# Side-chain replacements in a nanobody against a barstar family protein

The starting design was a nanobody (VHH) modelled with all three binding loops against a mostly helical face of a barstar family protein from Prevotella communis. All structures and binding outcomes described here were predicted by computation, and none was measured.

Target sequence: MASMKNMSEISFVSEFLHPTDSSSYYADILVVDSKDGLFEELNSKLAFPYFGFNWDALWDLYCDFHWIEQRYINIYHQGITQMPFHELSVYLGIVVDSCEERKNYSQHNVHFIFNSNEKDFIMDVIKKKQ

Starting nanobody: QVQLVESGGGLVQAGGSLRLSCAASGRSISRFDSGWFRQAPGKEREFVAVVERIGGSTDYAHSVKGRFTISRDNAKNTVYLQMNSLKPEDTAVYYCAVSMDLSDIADIRYWGQGTQVTVSS

Predicted structure:
Amino acid sequence: MASMKNMSEISFVSEFLHPTDSSSYYADILVVDSKDGLFEELNSKLAFPYFGFNWDALWDLYCDFHWIEQRYINIYHQGITQMPFHELSVYLGIVVDSCEERKNYSQHNVHFIFNSNEKDFIMDVIKKKQ
Amino acid sequence: QVQLVESGGGLVQAGGSLRLSCAASGRSISRFDSGWFRQAPGKEREFVAVVERIGGSTDYAHSVKGRFTISRDNAKNTVYLQMNSLKPEDTAVYYCAVSMDLSDIADIRYWGQGTQVTVSS
């Protein structure tokens, strides 16, 4: 029952369901195979107010979702393990670290949701980063 | 947001040592990878060393491996580069940088102003 550091905000599902809930924001990130493809999807689906299309800019936005009114933010990733390993490692590191950074002062509950088909691979990458 | 100030450069004889410091302010650097780069006259800026934010793993350019050591003190918000067995070809301006990905030099936003290291023969 006890989760590893920040793992309660990361989950794996077989279907991306959007339950009716006016306090929830849903972003469906299509299958991506590159940093640039990931950035384009995130920018569009999370409606970034300004995005400089680099990892440092993504980090800043993931630490404070001030432009989104809904309390619950759900970011569904249809598939990311076709990204080059280095880029995937950087992204997953940002995901994990942003959960820790928001822990004490975010007004949002942010959930990073991945395809269950990719669970073992994603968890292996996250484990090696810790 | 993050300001970086290098110090510790200077003139040193070949075979000598220097220790560079990079003091960060504005934000904690504990959530960034921290690194050193250098630029010799007429050349492009090149990677020297990195210490990763998670686990503290380090990596080095081939030309400095075994001679240079990067370290970080999160309590002091400071990155260090210990340079031993210095050679004239180490002569350069040394820059501190922090980023979520130091391998993508064009996208690095936070750089120091640089400190000159000159190694005489």

Residues are numbered sequentially along each chain, without an antibody scheme. In CDR1, Arg27 and Arg31 formed salt bridges with target Asp60 and Glu101, respectively, while Arg31 and Phe32 rested on target Trp59. CDR2 reached target Asp97 and the end of the chain. In CDR3, Met100 lay against target Trp55, Asp56, Trp59 and Ile94, with polar loop residues making further contacts around it.

1. Replacing arginine 53 with tryptophan in CDR2 was predicted to impair binding severely. The arginine had paired with target Asp97 while sitting near the like-charged Lys129. The variant could not be placed reliably on the target, possibly because the broad, rigid indole did not fit there.

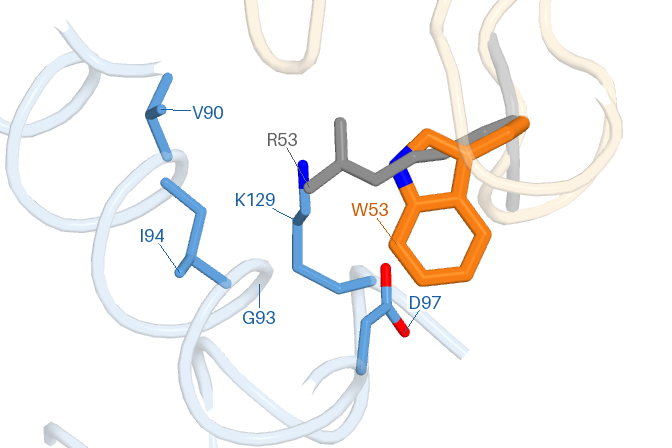
Arginine 53 (gray) to tryptophan (orange), overlaid on the earlier pose, with target residues including Ile94, Asp97 and Lys129 in blue. In every panel, a dashed line is a polar contact in that particular model; some don't hold up in repeat predictions, and the text doesn't count them.

2. Changing aspartate 104 to tyrosine in CDR3 left predicted binding about the same. A salt bridge to target Lys35 disappeared and the tyrosine found no lasting partner, suggesting that this bridge contributed little. The starting design remained the running best.

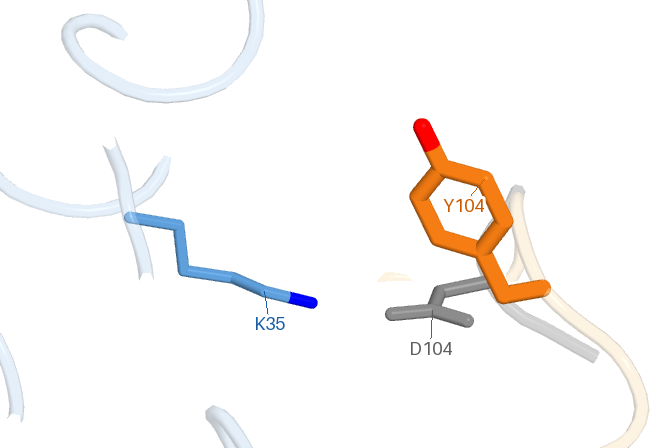
Aspartate 104 to tyrosine, beside target Lys35.

3. Aspartate 101 to arginine, also in CDR3, was strongly disfavored by the calculation. The aspartate had hydrogen-bonded to target Trp55 and His86 and nestled against Val90. Arginine, longer and oppositely charged, probably could not take over as a hydrogen-bond acceptor, and no dependable binding arrangement emerged.

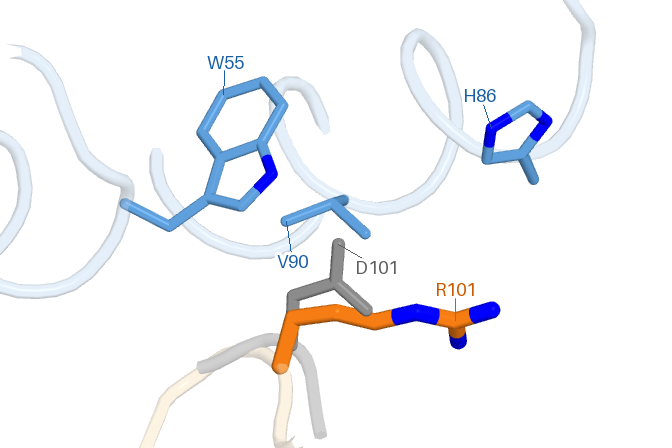
Aspartate 101 to arginine, with target Trp55, His86 and Val90.

4. Arginine 53 to asparagine made no appreciable difference to predicted binding and was not kept. The salt bridge to target Asp97 dwindled to a glancing contact, but the like-charge approach to Lys129 also went, and binder Tyr110 gained a hydrogen bond to target Asp60. These effects may have offset one another.

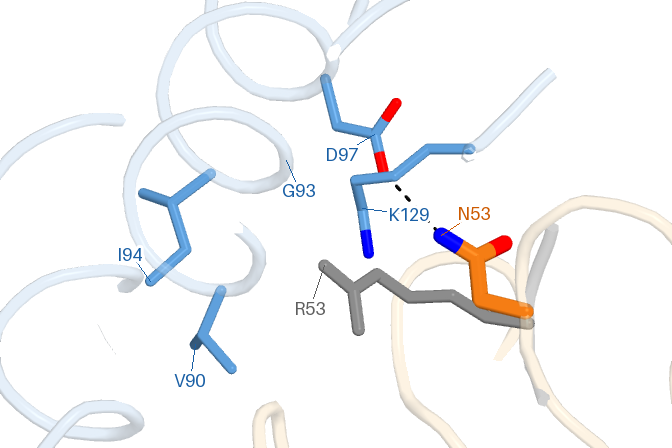
Arginine 53 to asparagine, near target Ile94, Asp97 and Lys129.

5. A variant combining arginine 27 to lysine in CDR1 with serine 99 to aspartate in CDR3 was predicted to bind far worse. Arg27 had paired with target Asp60, and Ser99 had hydrogen-bonded to target Asp56. The variant's placement was uncertain. Repulsion between the new aspartate and Asp56 was a plausible cause, but neither replacement was tried alone.

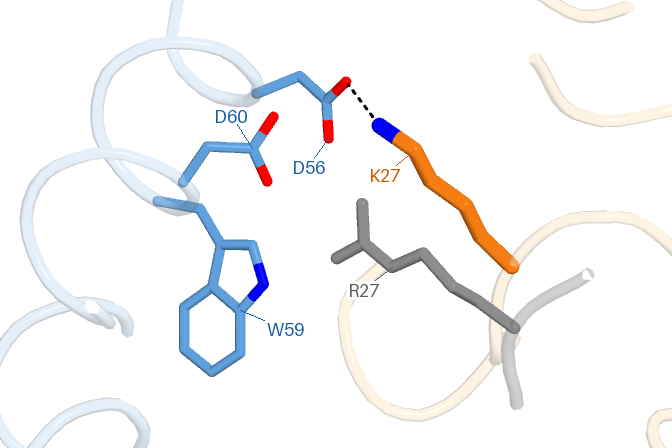
Arginine 27 to lysine, with target Asp56, Trp59 and Asp60.

6. With aspartate 101 changed to tyrosine, predicted binding fell sharply, and the nanobody had no well-defined position on the target. Together with the arginine result, this suggested that the site at target Trp55, His86 and Val90 suited a compact carboxylate better than a large side chain.

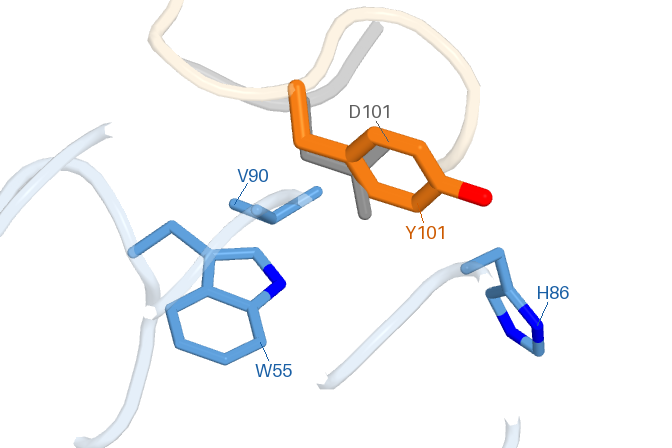
Aspartate 101 to tyrosine, among target Trp55, His86 and Val90.

7. Aspartate 104 to serine was roughly neutral in the calculation and was not adopted. Like tyrosine, serine gave up the bridge to target Lys35 and made no persistent contact. Neither size nor charge seemed to matter much here.

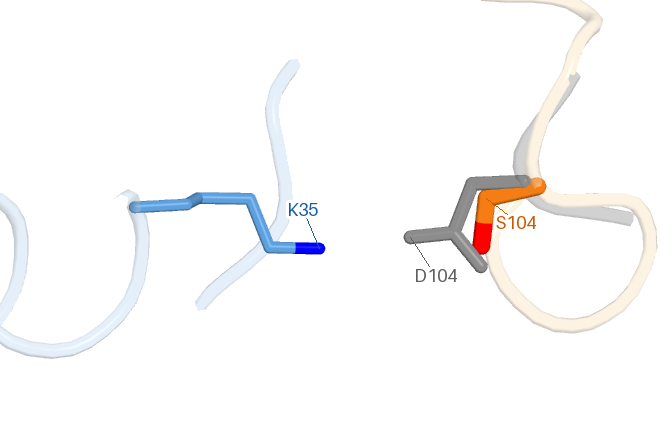
Aspartate 104 to serine, beside target Lys35.

8. Phenylalanine 32 to tyrosine in CDR1, together with arginine 53 to lysine in CDR2, was predicted to improve binding. Tyr32 stayed against target Trp59 and added a hydrogen bond to it. Lys53 kept the bridge to target Asp97 without the close approach to Lys129. Binder Arg109 also gained a backbone hydrogen bond to target Asp56, and binder Tyr110 bonded to target Asp60. Either replacement could have supplied the benefit, and both entered the running best.

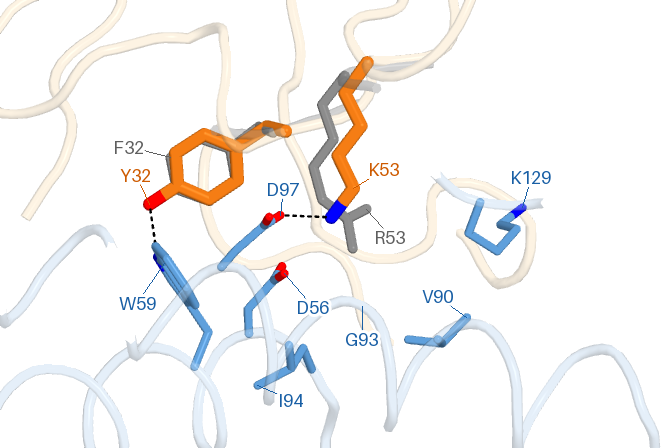
Phenylalanine 32 to tyrosine and arginine 53 to lysine, with target residues including Trp59, Asp97 and Lys129.

9. Pairing aspartate 107 to asparagine with tyrosine 110 to phenylalanine in CDR3 gave a variant predicted to bind worse. Asn107 still touched target Asn54 but lacked the salt bridge to Lys35, and Phe110 had no hydroxyl to offer target Asp60. The binder's Lys53 bridge and Arg109 backbone bond were lost too. The share of each replacement could not be separated.

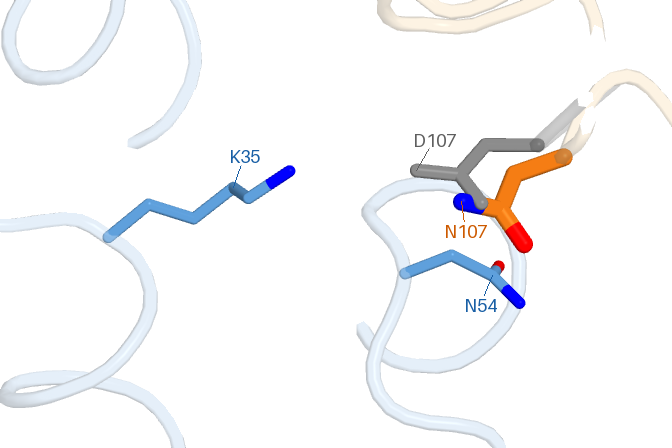
Aspartate 107 to asparagine, with target Lys35 and Asn54.

10. Isoleucine 54 to leucine in CDR2 was disfavored by the calculation. Isoleucine had lain against target Lys129 and Gln130, whereas leucine only grazed Asp97 and Lys129, and binder Lys53 lost its salt bridge. Because the two side chains are isomers, the position of the branch probably mattered for seating the loop.

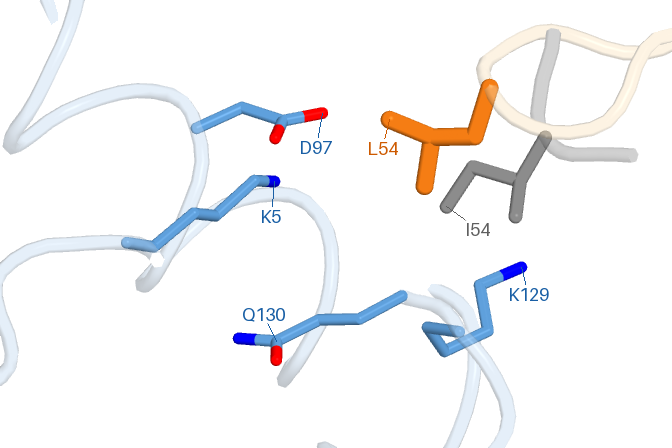
Isoleucine 54 to leucine, near target Lys5, Asp97, Lys129 and Gln130.

11. Changing arginine 109 to isoleucine in CDR3 was predicted to impair binding. Arginine had paired with target Asp60 and met Asp56 through packing and a backbone hydrogen bond. Isoleucine sustained none of this, and binder Tyr32 lost its hydrogen bond to target Trp59. A branched hydrocarbon appeared ill suited to this acidic patch.

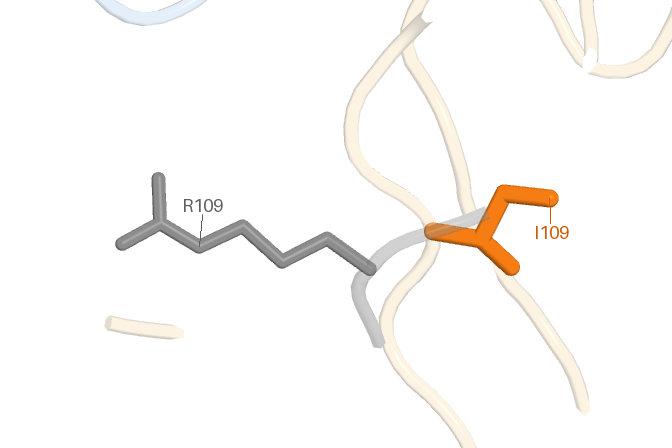
Arginine 109 to isoleucine, with the earlier binder overlaid on the new pose and no target residue near enough to draw.

12. Methionine 100 to lysine in CDR3 was favored by the calculation and carried forward. Lysine gave up contact with target Trp55 but kept the backbone bond to Asp56 and the packing against Trp59 and Ile94, and it added a salt bridge to Asp97. Its hydrocarbon stem apparently stood in for methionine while its charged tip reached the acid.

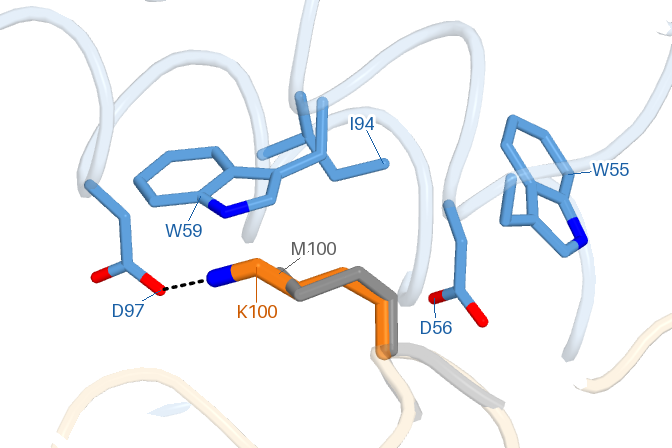
Methionine 100 to lysine, among target Trp55, Asp56, Trp59, Ile94 and Asp97.

13. Tyrosine 32 to proline made predicted binding much worse. Proline still touched target Trp59, but without the hydrogen bond. Binder Arg31 gained contact with target Glu100 and lost a bridge it had by then formed to Asp97. Both the missing aromatic ring and proline's backbone constraint may have unsettled CDR1.

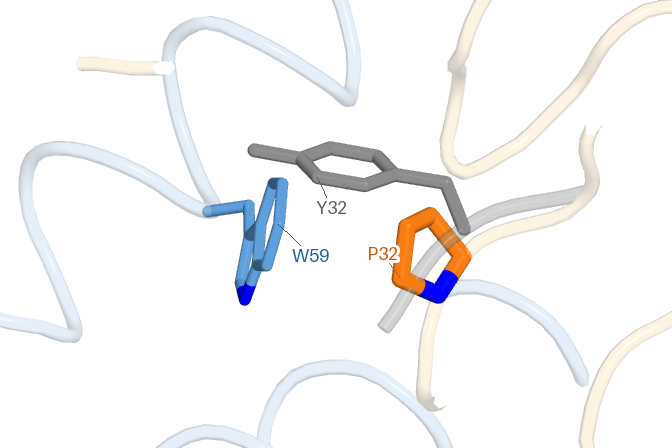
Tyrosine 32 to proline, beside target Trp59.

14. Serine 99 to tryptophan and serine 103 to valine, made together in CDR3, were heavily disfavored by the calculation, which yielded no trustworthy placement. Ser99 had hydrogen-bonded to target Asp56, while Ser103 by now only brushed target His86. Crowding at position 99 was one possible explanation, though the valine could not be ruled out.

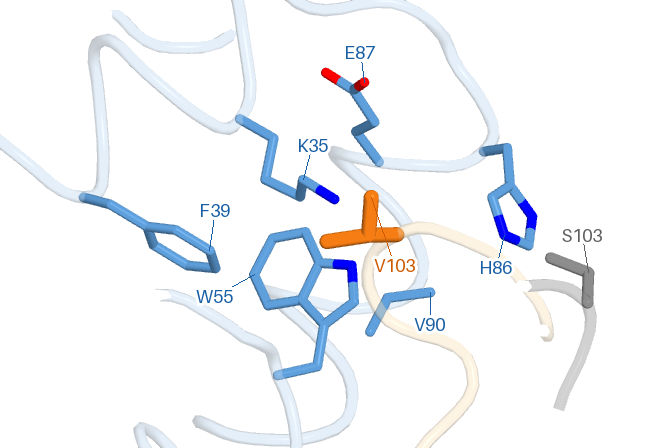
Serine 103 to valine, overlaid on the earlier pose, with target residues including Trp55, His86 and Glu87.

15. With arginine 27 replaced by tryptophan, the nanobody was predicted to bind worse. The indole settled against target Trp59, but the salt bridge to Asp60 was gone. Aromatic contact seemed a poor exchange for charge pairing at this position.

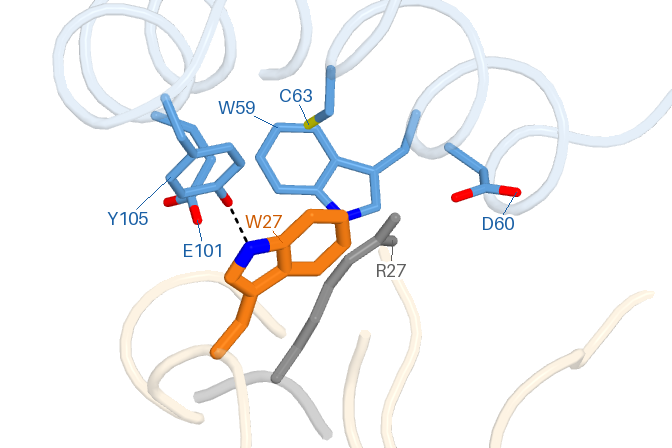
Arginine 27 to tryptophan, near target Trp59, Asp60, Cys63 and Glu101.

16. Lysine 100 to leucine caused a large drop in predicted binding. Lysine had engaged target Asp56, Trp59, Ile94 and Asp97, and the variant could not be positioned with confidence. Lost charge was unlikely to be the whole reason, since uncharged methionine had sat here earlier. Leucine's shorter, branched shape may also have fitted poorly.

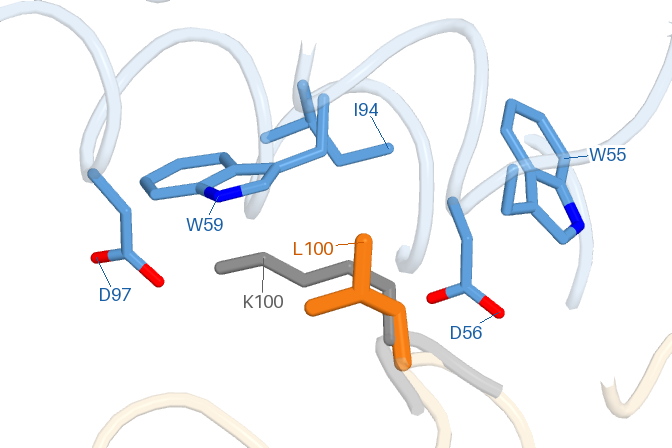
Lysine 100 to leucine, with target Trp55, Asp56, Trp59, Ile94 and Asp97.

17. Arginine 31 to tyrosine in CDR1 was predicted to improve binding and joined the running best. Salt bridges to target Asp97 and Glu101 gave way to packing against both, with hydrogen bonds to the side chain and backbone of Glu101, while contact with Trp59 persisted. Binder Arg27 picked up a bridge to Glu101, and binder Tyr110 gained packing and a hydrogen bond at target Asp56. The new fit apparently outweighed the lost charge.

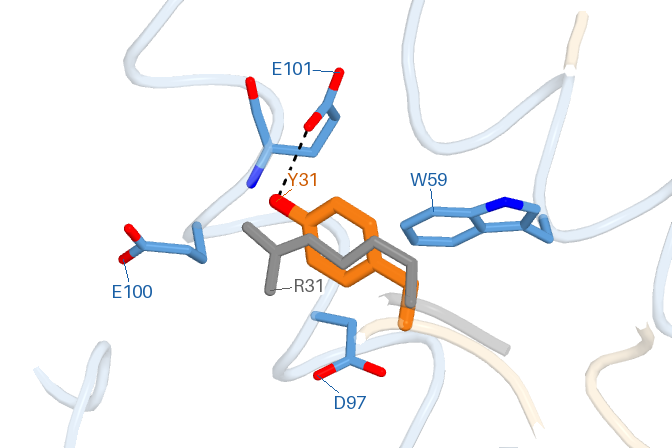
Arginine 31 to tyrosine, among target Trp59, Asp97, Glu100 and Glu101.

18. Arginine 109 to asparagine gave a variant predicted to bind better, and it was kept. By this stage the arginine no longer bridged to target Asp60. Asparagine preserved the packing and backbone bond at target Asp56 and added a hydrogen bond to Asn54, suggesting that a short polar side chain suited the spot. Elsewhere, binder Arg27 and Ile54 gained packing against target Glu101 and Gln130, respectively.

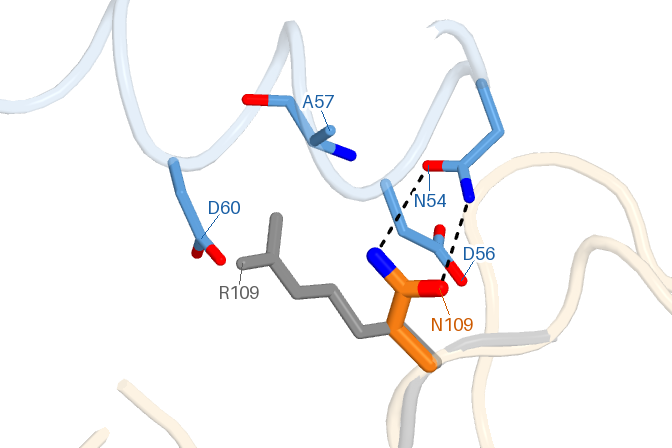
Arginine 109 to asparagine, with target Asn54, Asp56, Ala57 and Asp60.

This last variant was the best overall, carrying Tyr31, Tyr32, Lys53, Lys100 and Asn109. It was predicted to bind far better than the starting design, and its interface was modelled with confidence.

Final nanobody: QVQLVESGGGLVQAGGSLRLSCAASGRSISYYDSGWFRQAPGKEREFVAVVEKIGGSTDYAHSVKGRFTISRDNAKNTVYLQMNSLKPEDTAVYYCAVSKDLSDIADINYWGQGTQVTVSS

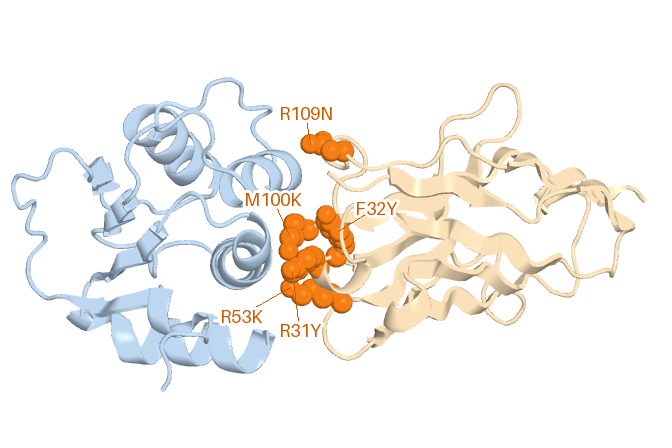
The final complex, with the target in pale blue, the binder in pale orange and side chains that differ from the start as orange spheres.

The predictions favored a binder that surrounded target Trp59 and supplied partners for the acids Asp56, Asp60, Asp97 and Glu101. In CDR1, that meant arginine at 27 for charge pairing and tyrosines at 31 and 32 for packing combined with hydrogen bonding. In CDR2, isoleucine was preferred to leucine at 54, while position 53 accepted lysine, arginine or asparagine. In CDR3, the calculation favored a long, unbranched, positive side chain at 100, aspartate at 101 facing target Trp55 and His86, and a short amide at 109. Binder Ser99, Asp107 and Tyr110 looked worth keeping, although they were only replaced in paired changes. Position 104 tolerated both replacements tried.

The changes to avoid, according to the predictions, were tryptophan at binder positions 27 or 53, proline at 32, large side chains at 101, and branched hydrocarbons at 100 or 109. Side chains that could both pack and make a polar bond generally fared better in the calculation than those offering hydrophobic surface alone.